# Mutating a nanobody against an ArsR family transcriptional regulator

The target is an ArsR family transcriptional regulator: MNFKELTRNDMRLAMLRSIQDDGYALNESVLQSVLKLYGHNVSRDQVRTQIRWLEEQGLVSVEDVSGILVAKLTGRGVDVANGSAVVDGVKRPRPRG

The starting nanobody, numbered sequentially along its chain, is: QVQLQESGGGLVQPGGSLRLSCAASGFTVDDYFMSWVRQAPGEGREWVSSIRKNDGDTYYADSVKGRFTIARDNVKNTLYLLMDSLKSDDTAVYYCARVEIADFSISWGQGTQVTVSS

The two are predicted to dock like this:
Amino acid sequence: MNFKELTRNDMRLAMLRSIQDDGYALNESVLQSVLKLYGHNVSRDQVRTQIRWLEEQGLVSVEDVSGILVAKLTGRGVDVANGSAVVDGVKRPRPRG
Amino acid sequence: QVQLQESGGGLVQPGGSLRLSCAASGFTVDDYFMSWVRQAPGEGREWVSSIRKNDGDTYYADSVKGRFTIARDNVKNTLYLLMDSLKSDDTAVYYCARVEIADFSISWGQGTQVTVSS
């Protein structure tokens, strides 16, 4: 797995965990800003692409509100964010202890 | 009323160590996503490190990974940045930040100066 794939997989986990932490829904603009605090400086289009990919995997549901994507965490998305489930293309959260 | 007060900065030789503290009041540090951000003279603010609310998972900029450690103390309600192997490039004002992720609003401290010079 190359550095680009590892970085992408880490960013997807950061997205799921951010949505989980704050009421199970975040829009693309807030996600872009929060990703910077995980070390991911990505464009709005890159965030939109990853939101759609997460939707395709059943990890979020997506609502388009006046052209702005809102990602809502599903039950499976919670399991992946916590490490209870594994999805290829999302980094596994670090074990505690 | 949210307040963040940084301390522990100073002048240090290259290779030296410092511990920065951020005393918080008006909220509990464990309940929020907390970050350290620095600003060198004439530059924008650069993200340094974050600690995730509740579970305490930590994140570091590549430039500091392996040298800096973010930590928190629930008894003192304080965020720390432990800095080892300091370099001249680490010279900056260091800010503590509390992040409310839902609307990406940030509460900033006043900052503490770190100067690394021989």

All structures and binding outcomes described here are computed predictions, not measurements.

1. The mutant carrying Ile101 to Arg behaves in the model as a severely compromised binder. In the starting design, this CDR3 isoleucine rests against the target's Asp22, Leu26 and Val34, whereas the mutant cannot be placed reliably on the target. Arginine could in principle pair with Asp22, but its charge probably suits the hydrophobic leucine and valine poorly. Ile101 stays.

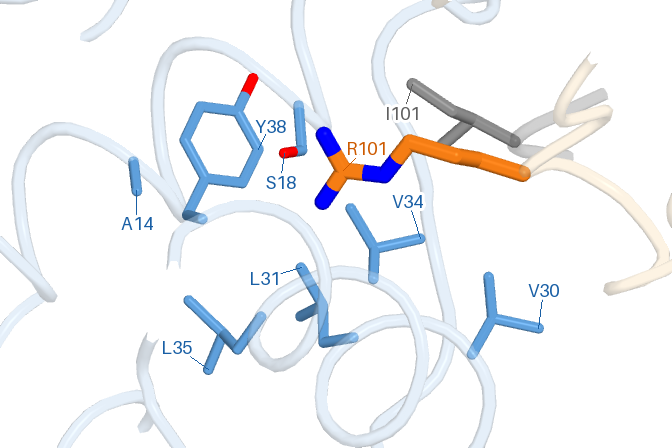
Ile101 to Arg, overlaid on the earlier pose near target Ser18, Val30, Leu31 and Val34, with the old side chain gray, the new one orange and target residues blue. Only one of the repeated predictions is pictured each time, with dashes for its possible hydrogen bonds; the text follows the consensus of the predictions, so the two can differ.

2. With Val99 to Leu in place, predicted binding falls sharply. The CDR3 valine contacts the target's Leu37, and no dependable complex emerges for the mutant. Both side chains are hydrophobic, so the difficulty may lie in how the longer leucine fits this particular CDR3 loop. The starting design is kept.

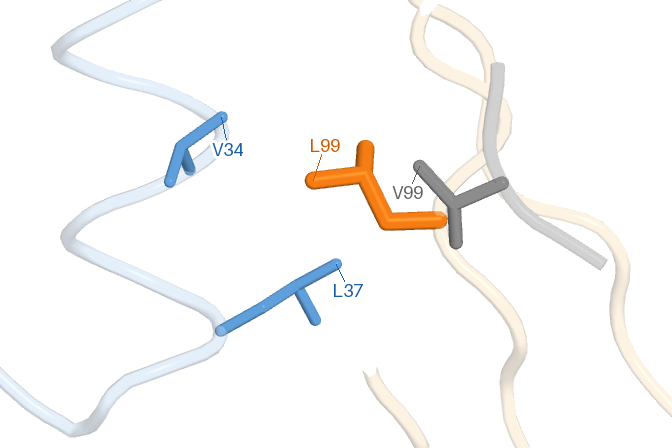
Val99 to Leu, with target Val34 and Leu37.

3. Val99 to Ile yields a binder expected to grip the target far less firmly than the best design so far. Isoleucine keeps valine's branching near the backbone and adds a carbon, yet the model no longer settles on a binding position. The extra bulk may be awkward where valine meets the target's Leu37, and the mutation is dropped.

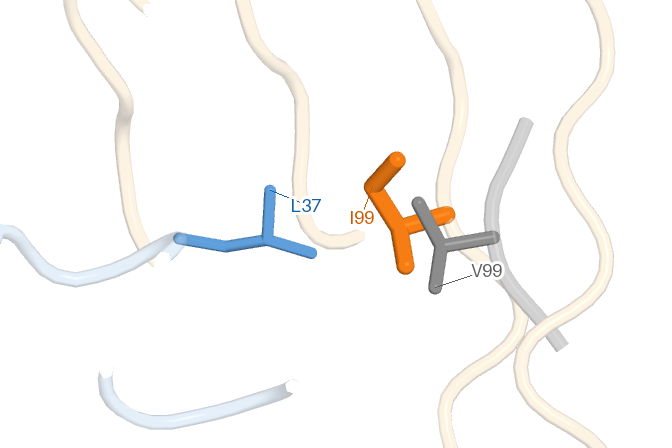
Val99 to Ile, beside target Leu37.

4. There is reason to expect that Arg52 to Asn makes binding much weaker. This CDR2 arginine forms a salt bridge with the target's Asp21 and hydrogen bonds to its Gln20 and the backbone of its Arg17, lying against Arg17 despite their like charges. The mutant's placement is uncertain, but a short, neutral asparagine probably cannot sustain this network. Arg52 is retained.

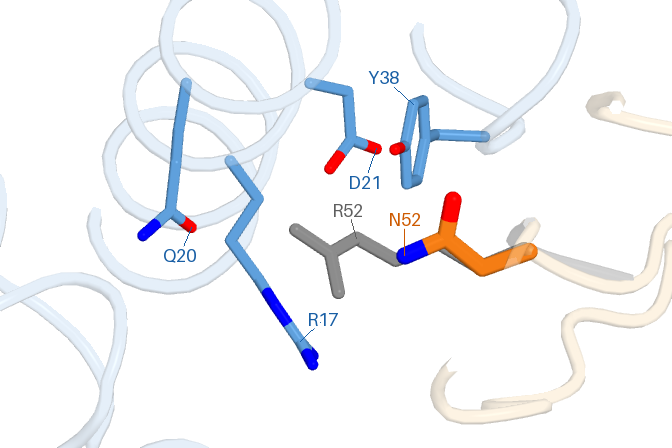
Arg52 to Asn, overlaid on the earlier pose with target Arg17, Gln20, Asp21 and Tyr38.

5. Against the best design so far, Arg52 to Tyr, Lys53 to His and Phe104 to His are predicted to leave a far poorer binder. Originally, Arg52 and Lys53 engage the target's Asp21, while Phe104 in CDR3 covers its helical residues Ser33, Val34 and Leu37. The mutant has no trustworthy bound structure. Lost positive charge and a more polar ring could both matter, and none of the mutations is kept.

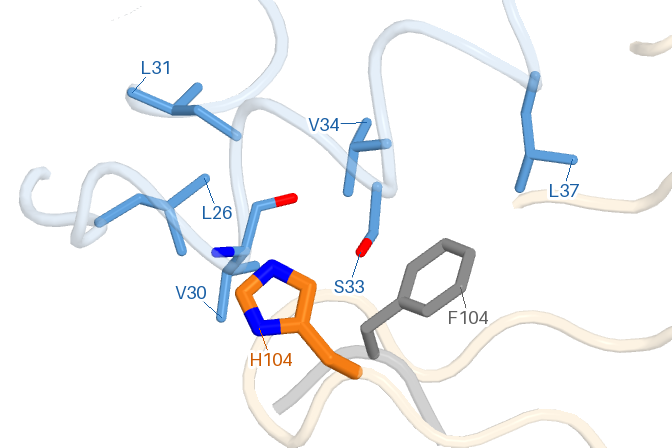
Phe104 to His, overlaid on the earlier pose near target Leu26, Ser33, Val34 and Leu37.

6. Our model estimates that Phe104 to Val greatly diminishes binding. Phenylalanine spreads across the target's Ser33, Val34 and Leu37, and with valine no clear binding mode appears. Hydrophobicity alone seems insufficient here, perhaps because spanning this stretch of helix takes a broad side chain. Phe104 stays.

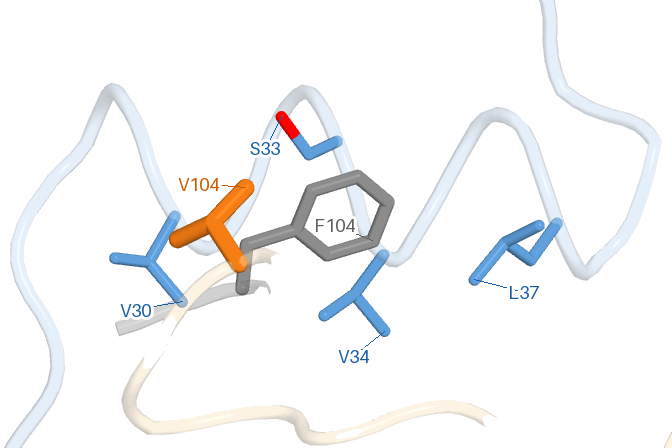
Phe104 to Val, with target Val30, Ser33, Val34 and Leu37.

7. The mutant combining Ala102 to Gly, Ser105 to Ala and Ile106 to Leu behaves in the model as a greatly improved binder. All three positions lie in CDR3. Gly102 keeps the backbone hydrogen bond to the target's Asp22 but gives up alanine's packing there. Position 105 has no lasting target contact before or after, while Leu106 gains a glancing one with the target's Leu37. Elsewhere, the binder's Arg52 loses its hydrogen bond to the backbone of target Arg17. These contacts do not explain the gain. The loop may adopt its bound shape more easily, though no single mutation can be credited. All three are carried forward in the best design so far.

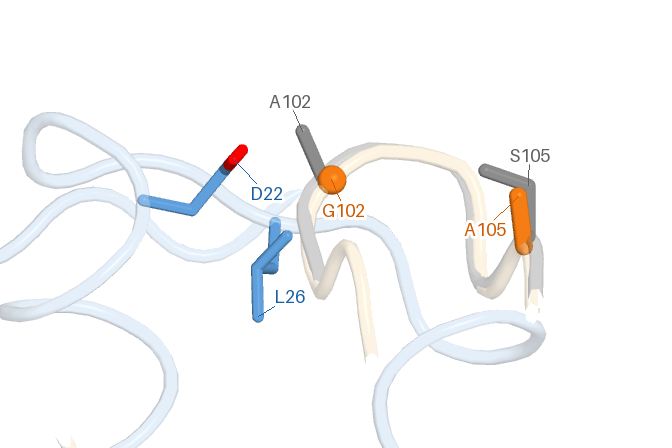
Ala102 to Gly and Ser105 to Ala, with target Asp22 and Leu26.

8. With Ser35 to Glu, Gly102 to Val and Phe104 to Ile in place, computed binding drops steeply. Beforehand, Ser35 in CDR1 grazes the target's Leu37, Gly102 bonds to its Asp22, and Phe104 lies across the helix around its Val34. The mutant cannot be positioned with confidence. A charge near Leu37, a stiffer loop or the missing ring might each be responsible, and the set is discarded.

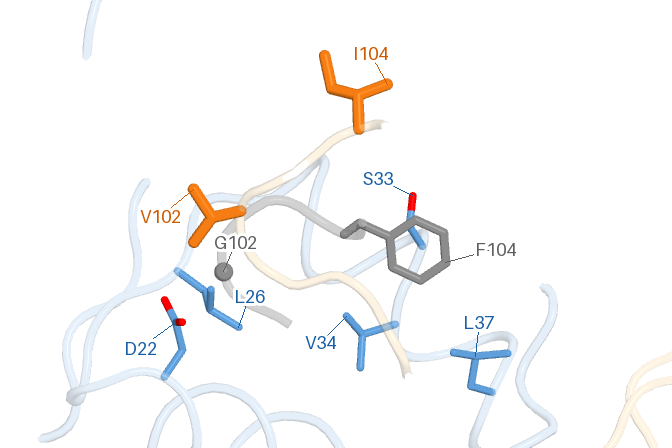
Phe104 to Ile and Gly102 to Val, overlaid on the earlier pose with target Asp22, Leu26, Ser33, Val34 and Leu37.

9. Ser50 to Glu yields a binder predicted to hold the target much less firmly than the best design so far. This CDR2 serine hydrogen bonds to the backbone of the target's Leu37, while the mutant's contacts are unresolved. Glutamate is probably too long for the same bond and would bring a charge up against a hydrophobic surface. Ser50 remains.

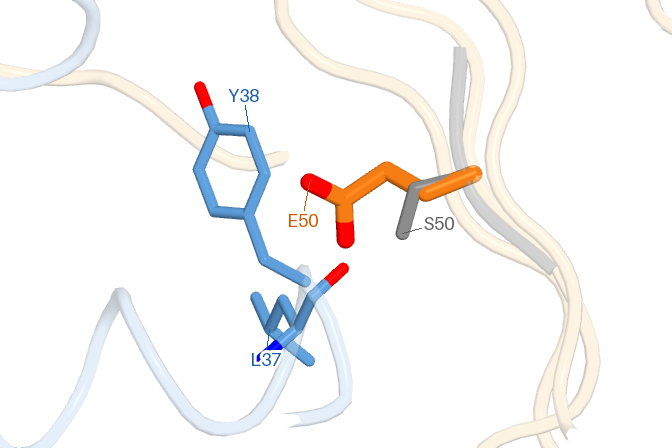
Ser50 to Glu, overlaid on the earlier pose beside target Leu37 and Tyr38.

10. There is reason to expect that Lys53 to His, Asp57 to Gln and Gly102 to Lys together make binding far weaker. Before mutation, Lys53 bonds to the backbone of target Asp21, Asp57 in CDR2 forms a salt bridge with target Arg17, and the Gly102 backbone bonds to target Asp22. No reliable complex results. Any attraction between the new lysine and the target's aspartates seems unable to offset the other changes, and none is adopted.

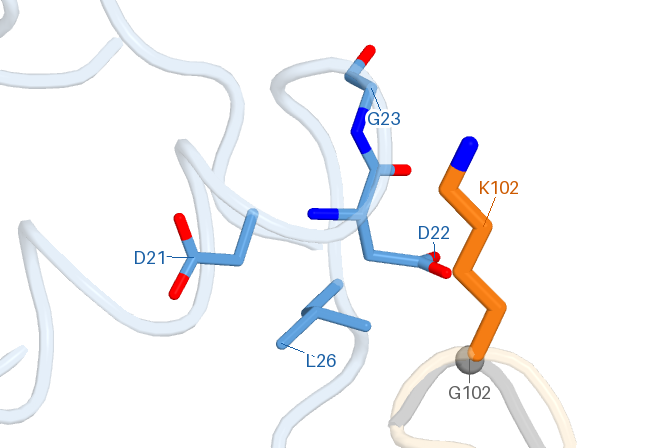
Gly102 to Lys, overlaid on the earlier pose with target Asp21, Asp22, Gly23 and Leu26.

11. Against the best design so far, Asp30 to Ser, Asp57 to Tyr and Ile101 to Arg are predicted to give a much poorer binder. Asp30 in CDR1 has no persistent target contact, but Asp57 pairs with the target's Arg17 and Ile101 nestles against its Leu26 and Val34. The mutant's orientation is undetermined. Removing a salt bridge and charging a hydrophobic contact are both plausible costs, and the mutant is set aside.

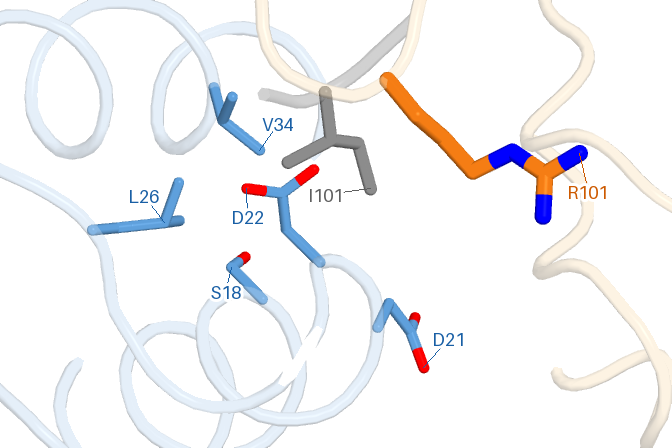
Ile101 to Arg, overlaid on the earlier pose near target Asp21, Asp22, Leu26 and Val34.

12. Our model estimates that Phe33 to Tyr, Arg52 to Ser and Asp55 to Gly strongly diminish binding. The nanobody now sits differently on the target. Where Phe33 in CDR1 leans on the target's Leu37 and Tyr38, tyrosine bonds to the backbone of its Lys36 and touches its Gly39. Ser52 and Gly55 make no sustained contact, so Arg52's network is gone, along with Asp55's salt bridges to target Arg17 and Arg96. Losing these CDR2 anchors may allow the shift. The mutations are not kept.

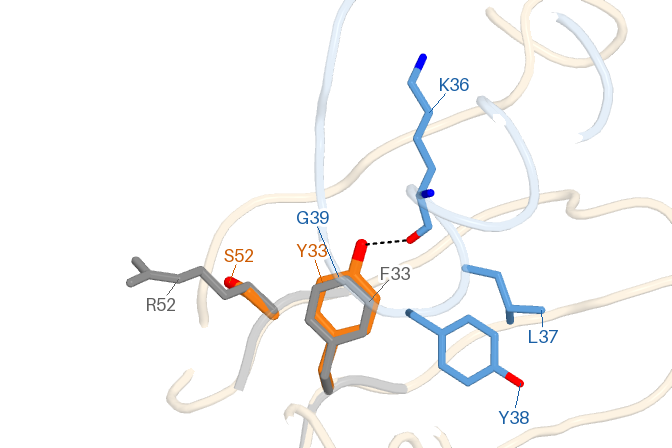
Phe33 to Tyr and Arg52 to Ser, with the old binder overlaid on the new pose near target Lys36, Leu37, Tyr38 and Gly39.

13. The mutant with Asp55 to Gln, Tyr59 to Val and Gly102 to Lys is modelled as a heavily compromised binder. Glutamine lacks the charge that pairs Asp55 with the target's Arg17 and Arg96. Valine lacks the hydroxyl and ring with which Tyr59 in CDR2 bonds to target Arg17 and meets target Tyr38, and lysine may disturb the loop near target Asp22. Without a credible bound structure or separate mutants, the cause stays open. All three are dropped.

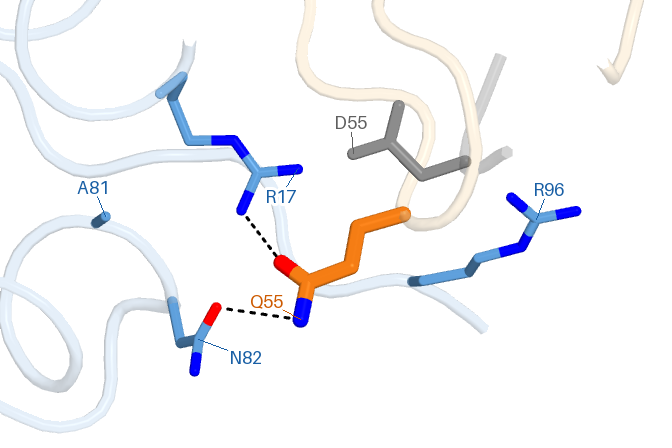
Asp55 to Gln, with target Arg17, Ala81, Asn82 and Arg96.

14. With Phe33 to Met, Lys53 to Gln and Asp57 to Met in place, predicted binding falls a long way. The original residues contact the target at Leu37 and Tyr38, at Asp21, and at Arg17, respectively. The model finds no convincing arrangement for the mutant. Flexible, neutral side chains probably substitute poorly for a rigid ring and complementary charges, and the original residues stay.

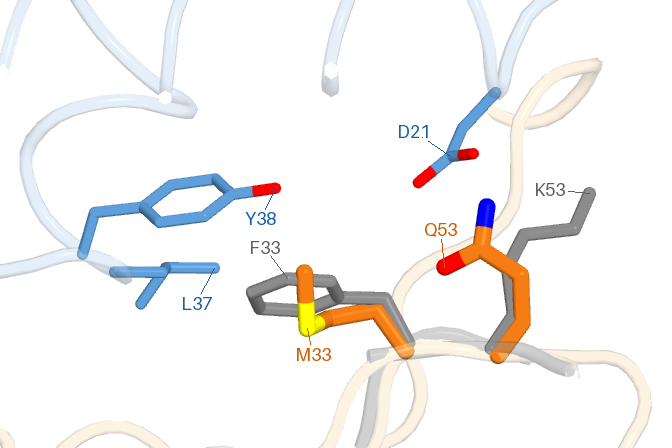
Phe33 to Met and Lys53 to Gln, overlaid on the earlier pose with target Asp21, Leu37 and Tyr38.

15. Leu106 to Asn yields a binder expected to grip far less firmly than the best design so far. Leucine only brushes the target's Leu37, yet with asparagine the binding position becomes uncertain. So light a contact does not account for the loss. A hydrophobic residue here may instead support the shape of CDR3, and Leu106 is retained.

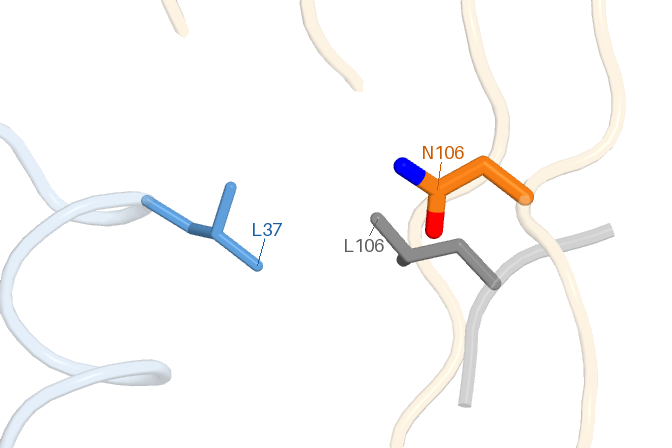
Leu106 to Asn, beside target Leu37.

16. There is reason to expect that Ile101 to Arg, now made in the altered CDR3, leaves binding much weaker. Isoleucine's contacts with the target's Leu26 and Val34 give way to a faint touch on its Asp22, with no salt bridge. The binder's Phe104 leaves target Ser33 and picks up target Asp22, Leu26 and Val30. Meanwhile, binder Arg52 and Tyr59 lose their hydrogen bonds to target Gln20 and Arg17, respectively. A charge here appears to unsettle even distant parts of the interface, and Ile101 stays.

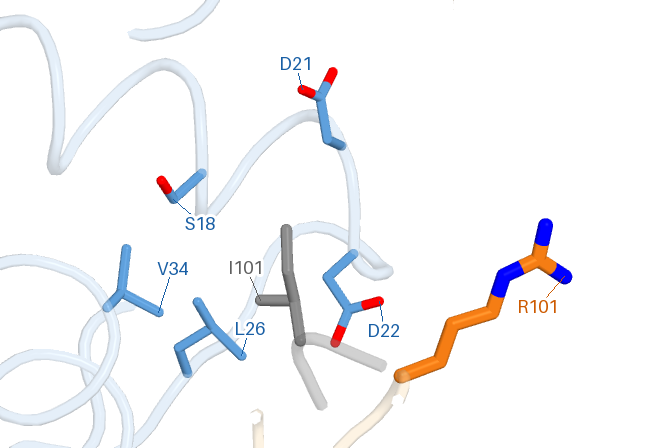
Ile101 to Arg, with target Ser18, Asp21, Asp22, Leu26 and Val34.

17. Against the best design so far, Arg52 to Leu, Val99 to Phe and Gly102 to Phe are predicted to leave a far poorer binder. Leucine cannot reproduce arginine's polar bonds to the target's Gln20 and Asp21, and the new rings may crowd CDR3 where it meets the target's Leu37 and Asp22. No well-defined complex is available to check either idea. The mutations are discarded.

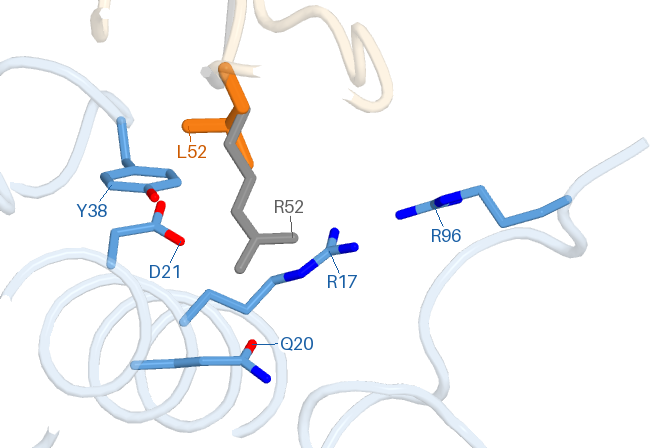
Arg52 to Leu, overlaid on the earlier pose with target Arg17, Gln20, Asp21, Tyr38 and Arg96.

18. Our model estimates that Val99 to Leu, made in the altered CDR3, boosts binding. Valine contacts the target's Leu37, whereas leucine reaches its Val34, which the binder's Ile101 in turn releases. The same mutation is strongly unfavorable in the starting design, so the changes at binder positions 102, 105 and 106 presumably let the loop accommodate it. A mutation's effect can thus reverse when its neighbors change. Leu99 is kept.

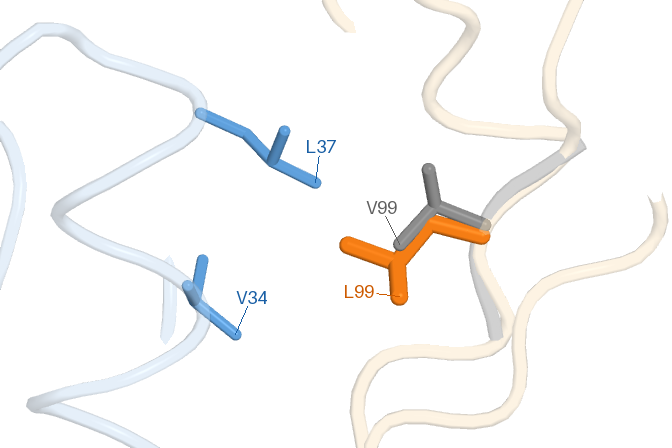
Val99 to Leu, with target Val34 and Leu37.

The best design overall carries Val99 to Leu, Ala102 to Gly, Ser105 to Ala and Ile106 to Leu. It is predicted to bind far better than the starting nanobody, and its interface is modelled with confidence.

Its sequence is: QVQLQESGGGLVQPGGSLRLSCAASGFTVDDYFMSWVRQAPGEGREWVSSIRKNDGDTYYADSVKGRFTIARDNVKNTLYLLMDSLKSDDTAVYYCARLEIGDFALSWGQGTQVTVSS

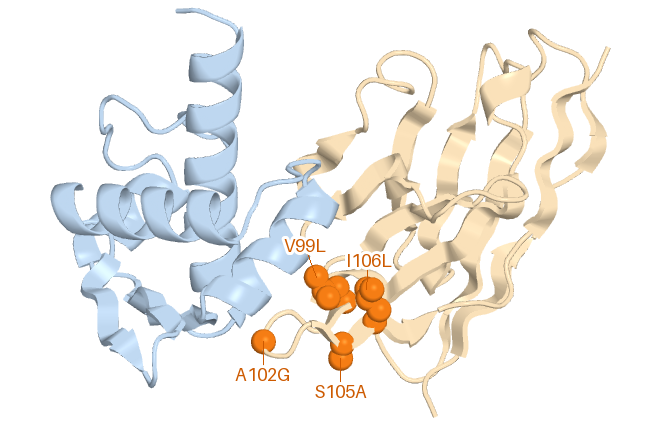
The whole final complex, with the target pale blue, the binder pale orange and side chains that differ from the start as orange spheres.

For this target, the predictions favor a binder that covers a hydrophobic patch and complements the charges beside it. The patch comprises the target's Leu26, Val34, Leu37 and Tyr38. The binder meets it with aromatic rings at Phe33, framework Trp47 and Phe104, and with aliphatic side chains at Leu99 and Ile101. Trp47, which is never mutated, and the small Ser50 also hydrogen bond to the backbone of target Leu37.

On the polar side, the predictions favor keeping CDR2 intact. The binder's acidic Asp55 and Asp57, together with Tyr59, engage target Arg17. Its basic Arg52 and Lys53 engage target Asp21, with Arg52 also bonding to target Gln20. In CDR3, the favored combination is Gly102, whose backbone bonds to target Asp22, with Ala105 and a hydrophobic Leu106. Leucine at binder position 99 is favored with that combination but not in the starting loop.

The predictions argue against arginine at binder position 101, glutamate at 50, and short replacements for Arg52 or Phe104. They also disfavor a polar asparagine at 106, even though that position makes so little contact with the target.